Q: What surface does this minibinder cover?

A: A patch of helices, strands and loops on the ErfK/YbiS/YcfS/YnhG protein from Clostridia, where hydrophobic side chains lie among polar and charged ones.

Q: The target sequence is: MKLLSAIKSIFSKRKYRFSKNSTLENETYIIESTKFINTNNFYSKTNYFIWIDTANFKTNIFKGSNKNWVLIHSYLCSLGKPTEPTIKGTFYAGPKGYSFGEARGFRCLYYTQIKDNYLIHSIPYNLDGSIRDPRLGMRLTDGCVRLATENSKWIYDNVPSGTTIFIN

The starting binder, with two helices, is: MIEEEIEETIKLISAAFTVLIEEIKSGDPSNKEEIEMLMKNIIIFFKRLFELLEEFEKEKEKEK

A model of the two together, with the target as the first chain:
């Protein structure tokens, strides 16, 4: 078994920088999510693919192409409440906007359209800029996908229109 | 089948290096977090590969 010994020698000589804060559950999710996306025939016209995993409250961002998708971000999200669930299916990233909700007394930032009025966006703020509701990982929205503000900004800045968004 | 899992894991590693190379070649100074996640993916997939290769060795040893 010369190949296995050579591989082990290479890795044993390097200081392993992977944080001990990574849990076995986190490592398993990365492996299984990547296998799931690449064993299906998911196409995106851009170099990005978004998977919203509603069971695990994750907005997953992949980069690459069909059969070569690699997870680059896995964001905790809040989803639609049981009476107004987040839509499921295959969609394509539509228009973006800096904010919405001001006429209704709040502000959500950095939105990207999933379909119609279903959006990916930040946590809500009061009009004075204070946080209105910081909760993530819960079913509490009107169907939109709520992220930490920096994470919705990343999607706003980097994920082009037409990127496939799969929600299951 | 252990051999299929080894092949699948190698394919994941190959995909991760392909994307990593593209990120490095882009020269985008703001992609540090993406590069870090790509390195994390590669490390995790290599850990999985080592586990599978050890199990493969054990199965071959039992067949002696």
């Amino acid at each position: 078994m010369k190949l296995l010994s050579a591989i082990k020698s290479i890795f044993s000589k390097r200081k392993y920088r992977f944080s001990k804060n990574s849990t076995l559950e986190n490592e398993t999710y990365i492996i299984e999510s990547t296998k799931f996306i690449n064993t299906n025939n998911f196409y995106s016209k851009t170099n990005y693919f978004i998977w919203i995993d509603t069971a695990n409250f994750k907005t997953n961002i992949f980069k690459g192409s069909n059969k070569n998708w690699v997870l680059i971000h896995s964001y905790l999200c809040s989803l639609g409440k049981p009476t107004e669930p987040t839509i499921k299916g295959t969609f394509y990233a539509g228009p973006k906007g800096y904010s919405f909700g001001e006429a209704r007394g709040f502000r959500c930032l950095y939105y990207t359209q999933i379909k119609d009025n279903y959006l990916i966006h930040s946590i809500p703020y009061n009009l004075d800029g204070s946080i209105r509701d910081p909760r993530l990982g819960m079913r509490l929205t009107d169907g939109c996908v709520r992220l930490a503000t920096e994470n919705s900004k990343w999607i706003y800045d980097n994920v082009p229109s037409g990127t496939t968004i799969f929600i299951n | 089948m252990i051999e299929e899992e080894i092949e699948e894991t190698i394919k994941l590693i190959s995909a991760a290096f392909t994307v990593l190379i593209e990120e490095i070649k882009s020269g985008d100074p703001s992609n540090k977090e993406e590069i870090e996640m790509l390195m994390k993916n590669i490390i995790i997939f290599f850990k999985r590969l080592f586990e599978l290769l050890e199990e493969f060795e054990k199965e071959k040893e039992k067949e002696k």

How are variants judged?

A: Structures and outcomes alike are computed, not measured, with each effect reflecting how a predicted interface scores. Every variant is built on and compared with the incumbent, the best design so far.

Q: What do A16L in helix 1 and E34D and F46M in helix 2 do?

A: Predicted affinity falls sharply. Originally, binder Glu34 hydrogen-bonds to target His73 and Trp154, Phe46 meets target Phe11, and Ala16 grazes target Val70. The variant cannot be placed reliably, so contacts cannot explain the loss.

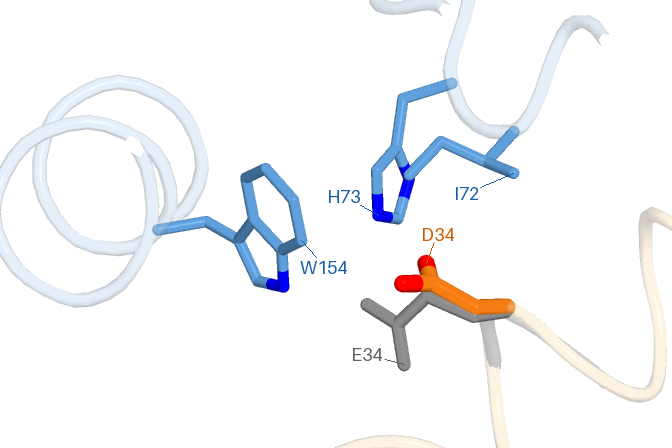
E34D, overlaid on the earlier pose, by target Ile72, His73 and Trp154, with the old side chain gray, the new orange and target residues blue. These views use one predicted model apiece and draw its polar contacts as dashes; the text counts only contacts that most of the models share.

Q: And V19I, I43K and E57K?

A: The score is essentially level, so the incumbent stays. In helix 1, Ile19 keeps valine's contacts with target Lys63 and Val70. In helix 2, position 43 leaves target Tyr16 and Phe18, and position 57 leaves target Met1. Those contacts seem dispensable, although the pose also shifts.

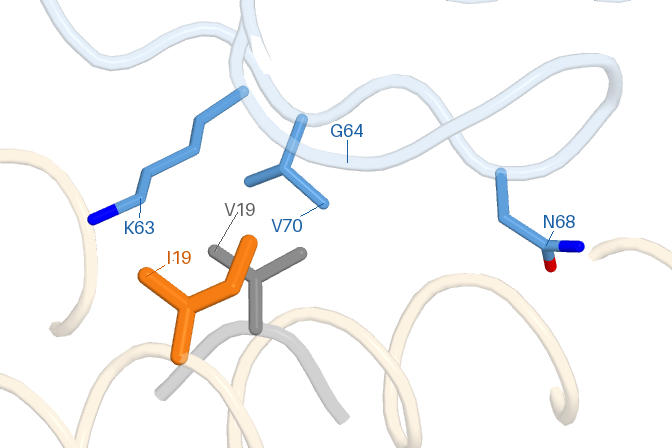
V19I near target Lys63, Asn68 and Val70.

Q: What about A15I, E23D and F50H?

A: This variant is inferior by the score. In helix 1, Ile15 adds contact with target Val70 and Asp23 keeps the salt bridge to target Lys63. In helix 2, however, His50 gives up phenylalanine's packing against target Ile7, Lys8 and Phe11, and binder Glu34 loses its hydrogen bonds. Either loss could matter.

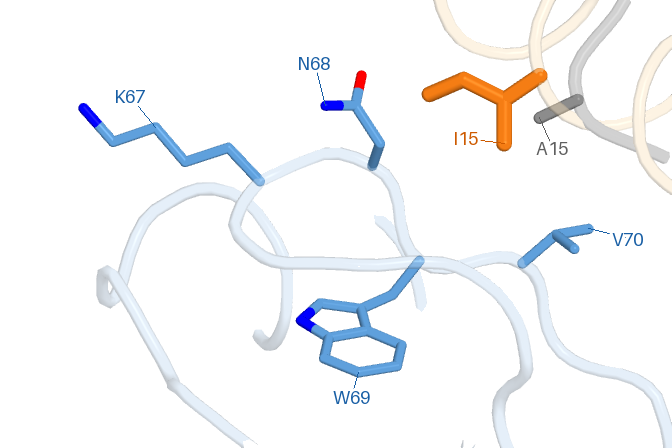
A15I beside target Asn68 and Val70.

Q: How do E23R, K47I and E54F fare?

A: The modelled interface deteriorates greatly. The replaced residues form salt bridges with target Lys63, Glu27 and Lys8, respectively, and all are lost. Binder Ile47 reaches target Phe11, but Arg23 puts positive charge beside target Lys63, probably repelling it. The binder shifts, and its Glu34 hydrogen bonds break.

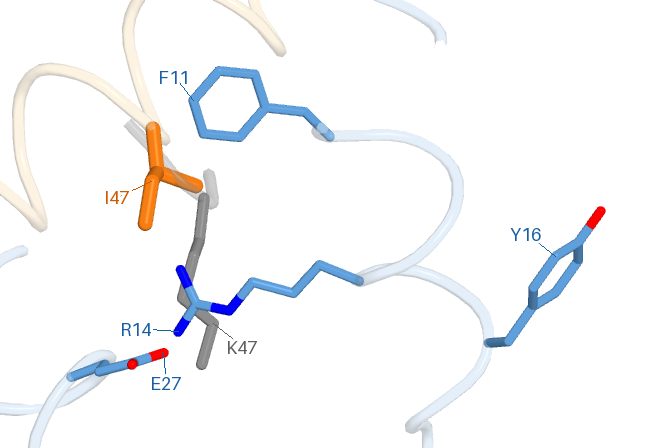
K47I with target Phe11, Tyr16 and Glu27.

Q: What follows from N41L, F50Q and L53M in helix 2?

A: Predicted affinity is much lower. Binder Asn41 hydrogen-bonds to the backbone of target Leu71; leucine packs there but cannot make that bond. Binder positions 50 and 53 also let go of the target's Leu4 to Phe11 stretch, so the blame may be shared.

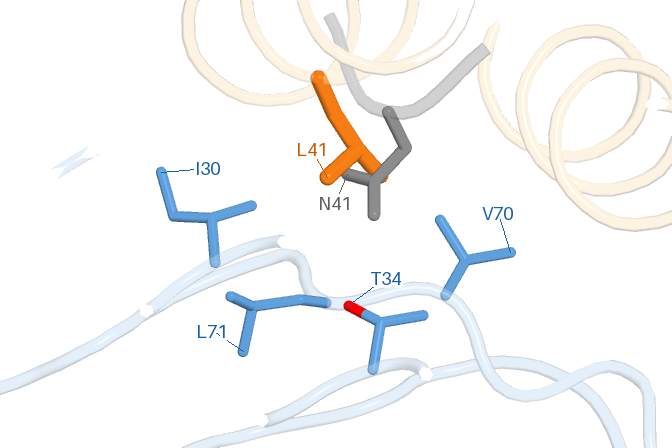
N41L near target Ile30 and Leu71.

Q: And V19I with E54D?

A: Predicted affinity hardly moves, and neither is kept. Binder Ile19 again matches valine's contacts, while the shorter Asp54 loses the salt bridge to target Lys8, suggesting that bridge contributes little.

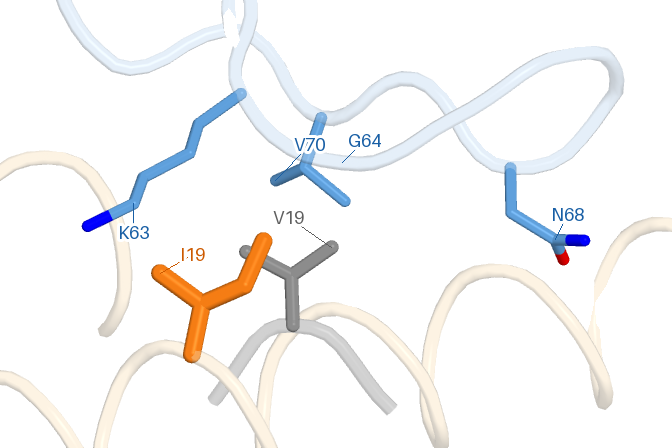
V19I beside target Lys63 and Val70.

Q: What do A15N and R48Q do?

A: Predicted affinity rises, making this the incumbent. Binder Ala15 merely rests against target Asn68, whereas asparagine's amide adds a hydrogen bond. In helix 2, Gln48 touches target Ile31 as arginine does. The new bond is a plausible cause, though neither mutation is isolated.

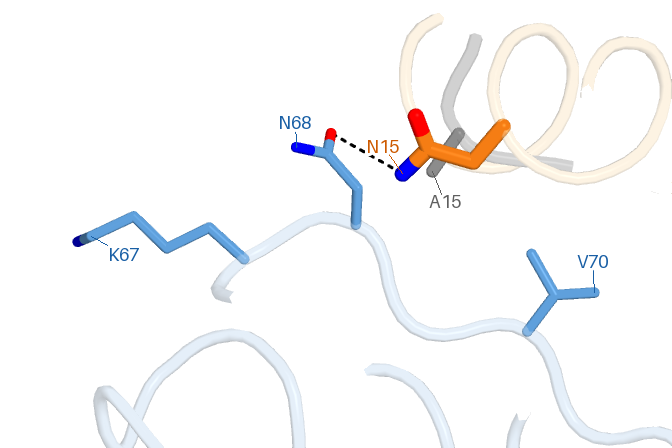
A15N with target Lys67, Asn68 and Val70.

Q: How about M37Q, Q48Y and F50L?

A: They are far inferior by the score. In helix 2, Met37 lies against target Ile30, Leu71 and Ile72, while glutamine only brushes Ile72. Binder Tyr48 stays on target Ile31, and position 50 trades target Lys8 for Phe11. Binder Glu34 also loses target His73, which may contribute.

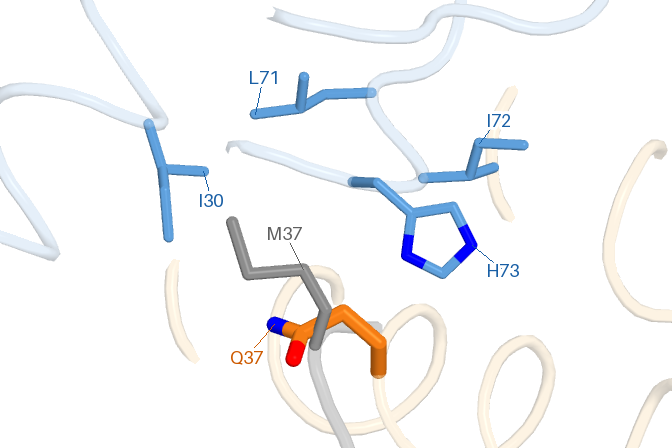
M37Q among target Ile30, Leu71, Ile72 and His73.

Q: What happens with E8L, I43V and I44V?

A: The modelled interface improves, and all three carry forward. In helix 1, Leu8 still touches target Lys35, which gains a salt bridge with binder Glu5, and binder Leu12 gains target Asn38. Val43 releases target Phe18, while Val44 keeps target Glu27 and Ile31 but loses Ile30. Perhaps removing binder Glu8 favors the new charge pairing.

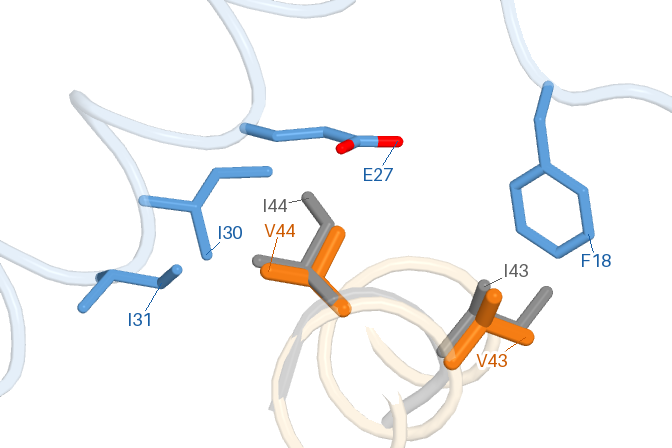
I44V and I43V, with the old binder overlaid on the new pose, near target Phe18, Glu27, Ile30 and Ile31.

Q: And E5D, L12I and E34T?

A: The score is about the same, leaving the incumbent in place. Binder Asp5 loses the bridge to target Lys35, and Ile12 keeps target Thr34 but not Asn38. Binder Thr34 loses target Trp154 yet still hydrogen-bonds to target His73, which may be why it is tolerated.

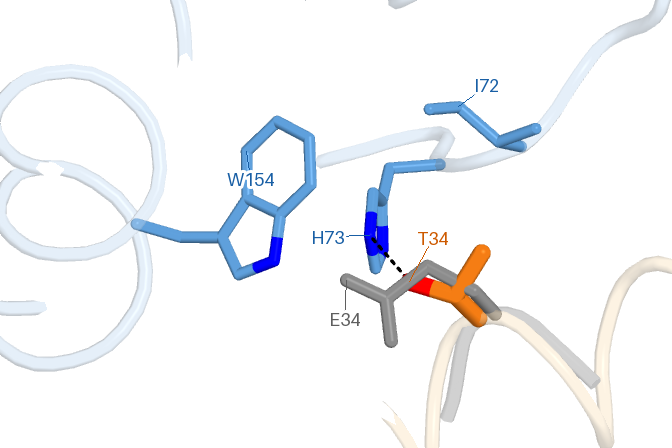
E34T by target Ile72, His73 and Trp154.

Q: What about E33D and M39I in helix 2?

A: Predicted affinity holds steady, and neither is adopted. Either acid at binder position 33 only skims target His73. Ile39 reaches target Ile7 where methionine has no stable partner, without evident benefit.

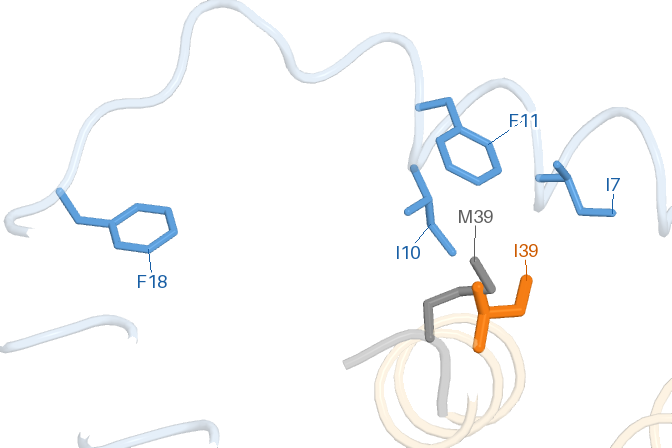
M39I near target Ile7, Ile10, Phe11 and Phe18.

Q: How do K32R, E34K and I35V fare?

A: They are expected to reduce affinity greatly. Binder position 32 remains without a stable partner, and 35 stays on target Ile10. Binder Lys34 lies against target Ile72, His73 and Trp154 without glutamate's hydrogen bonds, suggesting that this site wants an acceptor.

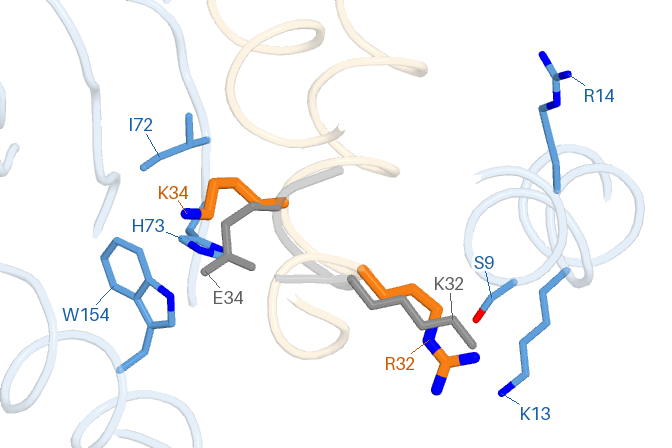
E34K and K32R with target Lys13, Arg14, His73 and Trp154.

Q: And N15A with M37Q?

A: Predicted affinity is lower. Binder Ala15 cannot hydrogen-bond to target Asn68, and Gln37 keeps target Leu71 and Ile72 but loses His73. This fits a useful role for binder Asn15 without proving it.

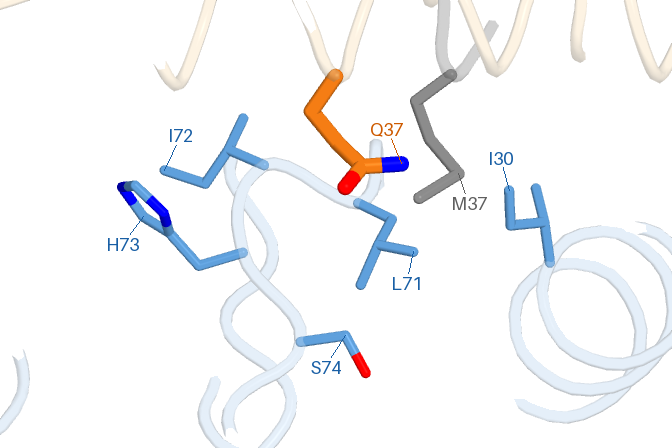
M37Q beside target Leu71, Ile72 and His73.

Q: What do V19E and E33P do?

A: The variant roughly ties with the incumbent, which stays. Binder position 19 exchanges packing on target Val70 for a salt bridge to target Lys63, possibly an even trade. Binder Pro33, like glutamate, scarcely meets target His73.

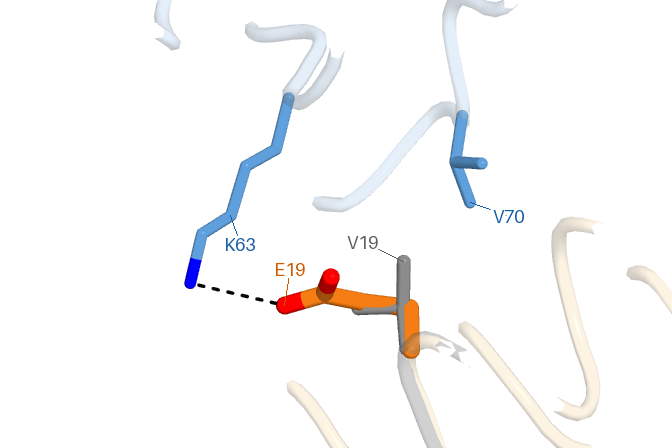
V19E, with the old binder overlaid on the new pose, by target Lys63 and Val70.

Q: What about E33D and V43P?

A: The modelled interface deteriorates. Neither position has much target contact before or after, yet binder Glu34 loses its hydrogen bonds. Proline in the middle of helix 2 may distort the backbone and act at a distance.

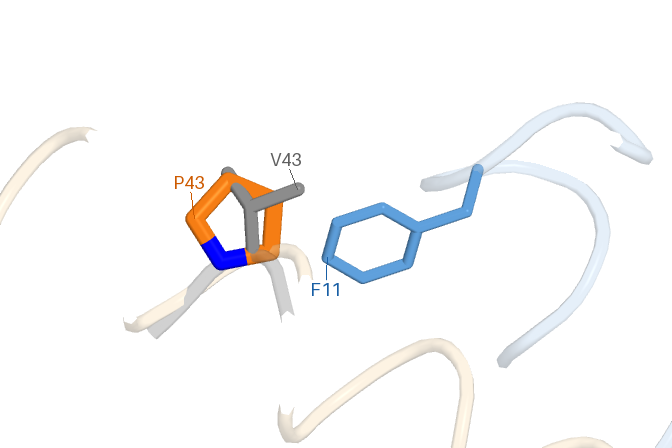
V43P, with the old binder overlaid on the new pose, near target Phe11.

Q: And E23Q with K40H?

A: Predicted affinity falls. The binder's neutral Gln23 loses the salt bridge to target Lys63, and His40 in helix 2 largely gives up lysine's packing against target Ile30. Either could be responsible.

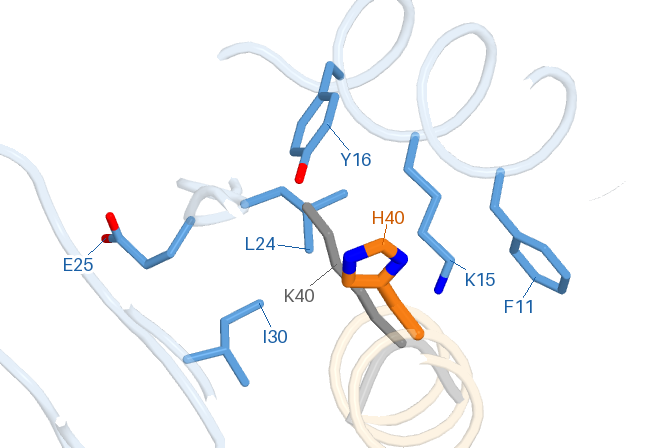
K40H, with the old binder overlaid on the new pose, near target Tyr16 and Ile30.

Q: How do M37Q, K40L and Q48Y fare?

A: This variant is superior by the score and becomes the incumbent. Binder Gln37 keeps target Leu71 and Ile72 but not His73, Leu40 keeps target Ile30, and Tyr48 keeps target Ile31. Elsewhere, binder Ile24, Lys25 and Lys32 gain target Ala6, Leu3 and the Lys15 backbone, respectively. Leucine plausibly suits its hydrophobic partner better than lysine does. The other two mutations also appear in inferior variants, but in different company, so the credit remains uncertain.

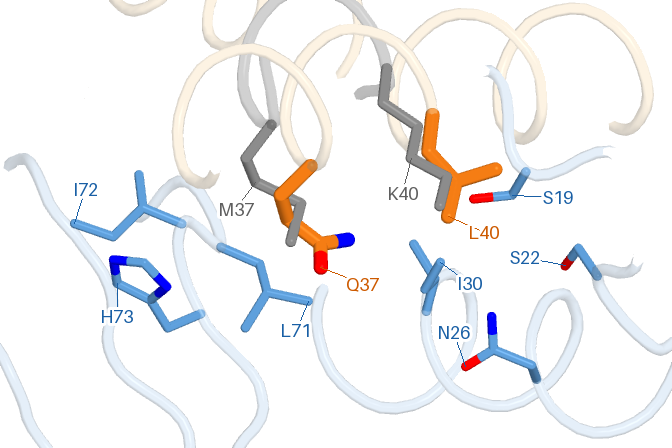
M37Q and K40L with target Asn26, Ile30, Leu71 and Ile72.

Q: What about P29Y in the loop, with E34L and N41M?

A: Predicted affinity falls steeply. Binder Leu34 and Met41 still touch the target, but lose the hydrogen bonds to its His73, Trp154 and Leu71 backbone. Binder Tyr29 loses proline's faint contact with target Arg14, and the pose moves. Hydrophobic packing seems a poor substitute for those bonds.

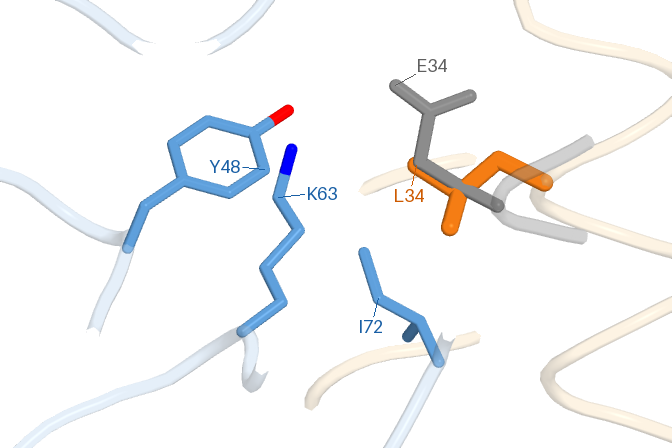
E34L, with the old binder overlaid on the new pose, by target Tyr48, Lys63 and Ile72.

Q: Which design is best overall?

A: The incumbent carrying E8L, A15N, M37Q, K40L, I43V, I44V and R48Y. Its predicted affinity is far higher than the starting binder's, and its interface is modelled with confidence.

Its sequence is: MIEEEIELTIKLISNAFTVLIEEIKSGDPSNKEEIEQLMLNIVVFFKYLFELLEEFEKEKEKEK

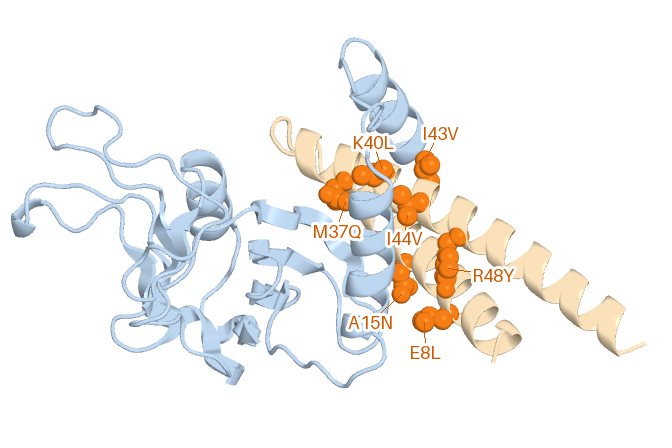
The final complex, with the target pale blue, the binder pale orange and side chains that differ from the start as orange spheres.

Q: What does this target want from a binder?

A: The predictions favor hydrophobic packing on the target helix bearing Ile30, Ile31 and Thr34, supplied by binder Leu12, Leu40, Val44, Phe45 and Tyr48. Along the target's strands and adjoining loop, they favor polar partners: an acceptor at binder position 34 for target His73, Asn41 for the target's Leu71 backbone, and Asn15 for target Asn68. Binder Glu5, Glu23 and Lys47 complement the charges of target Lys35, Lys63 and Glu27.

They disfavor lysine or leucine at binder position 34, hydrophobic replacements at 41, positive charge at 23 and proline at 43. Because the mutations come in groups, each of these preferences is an inference.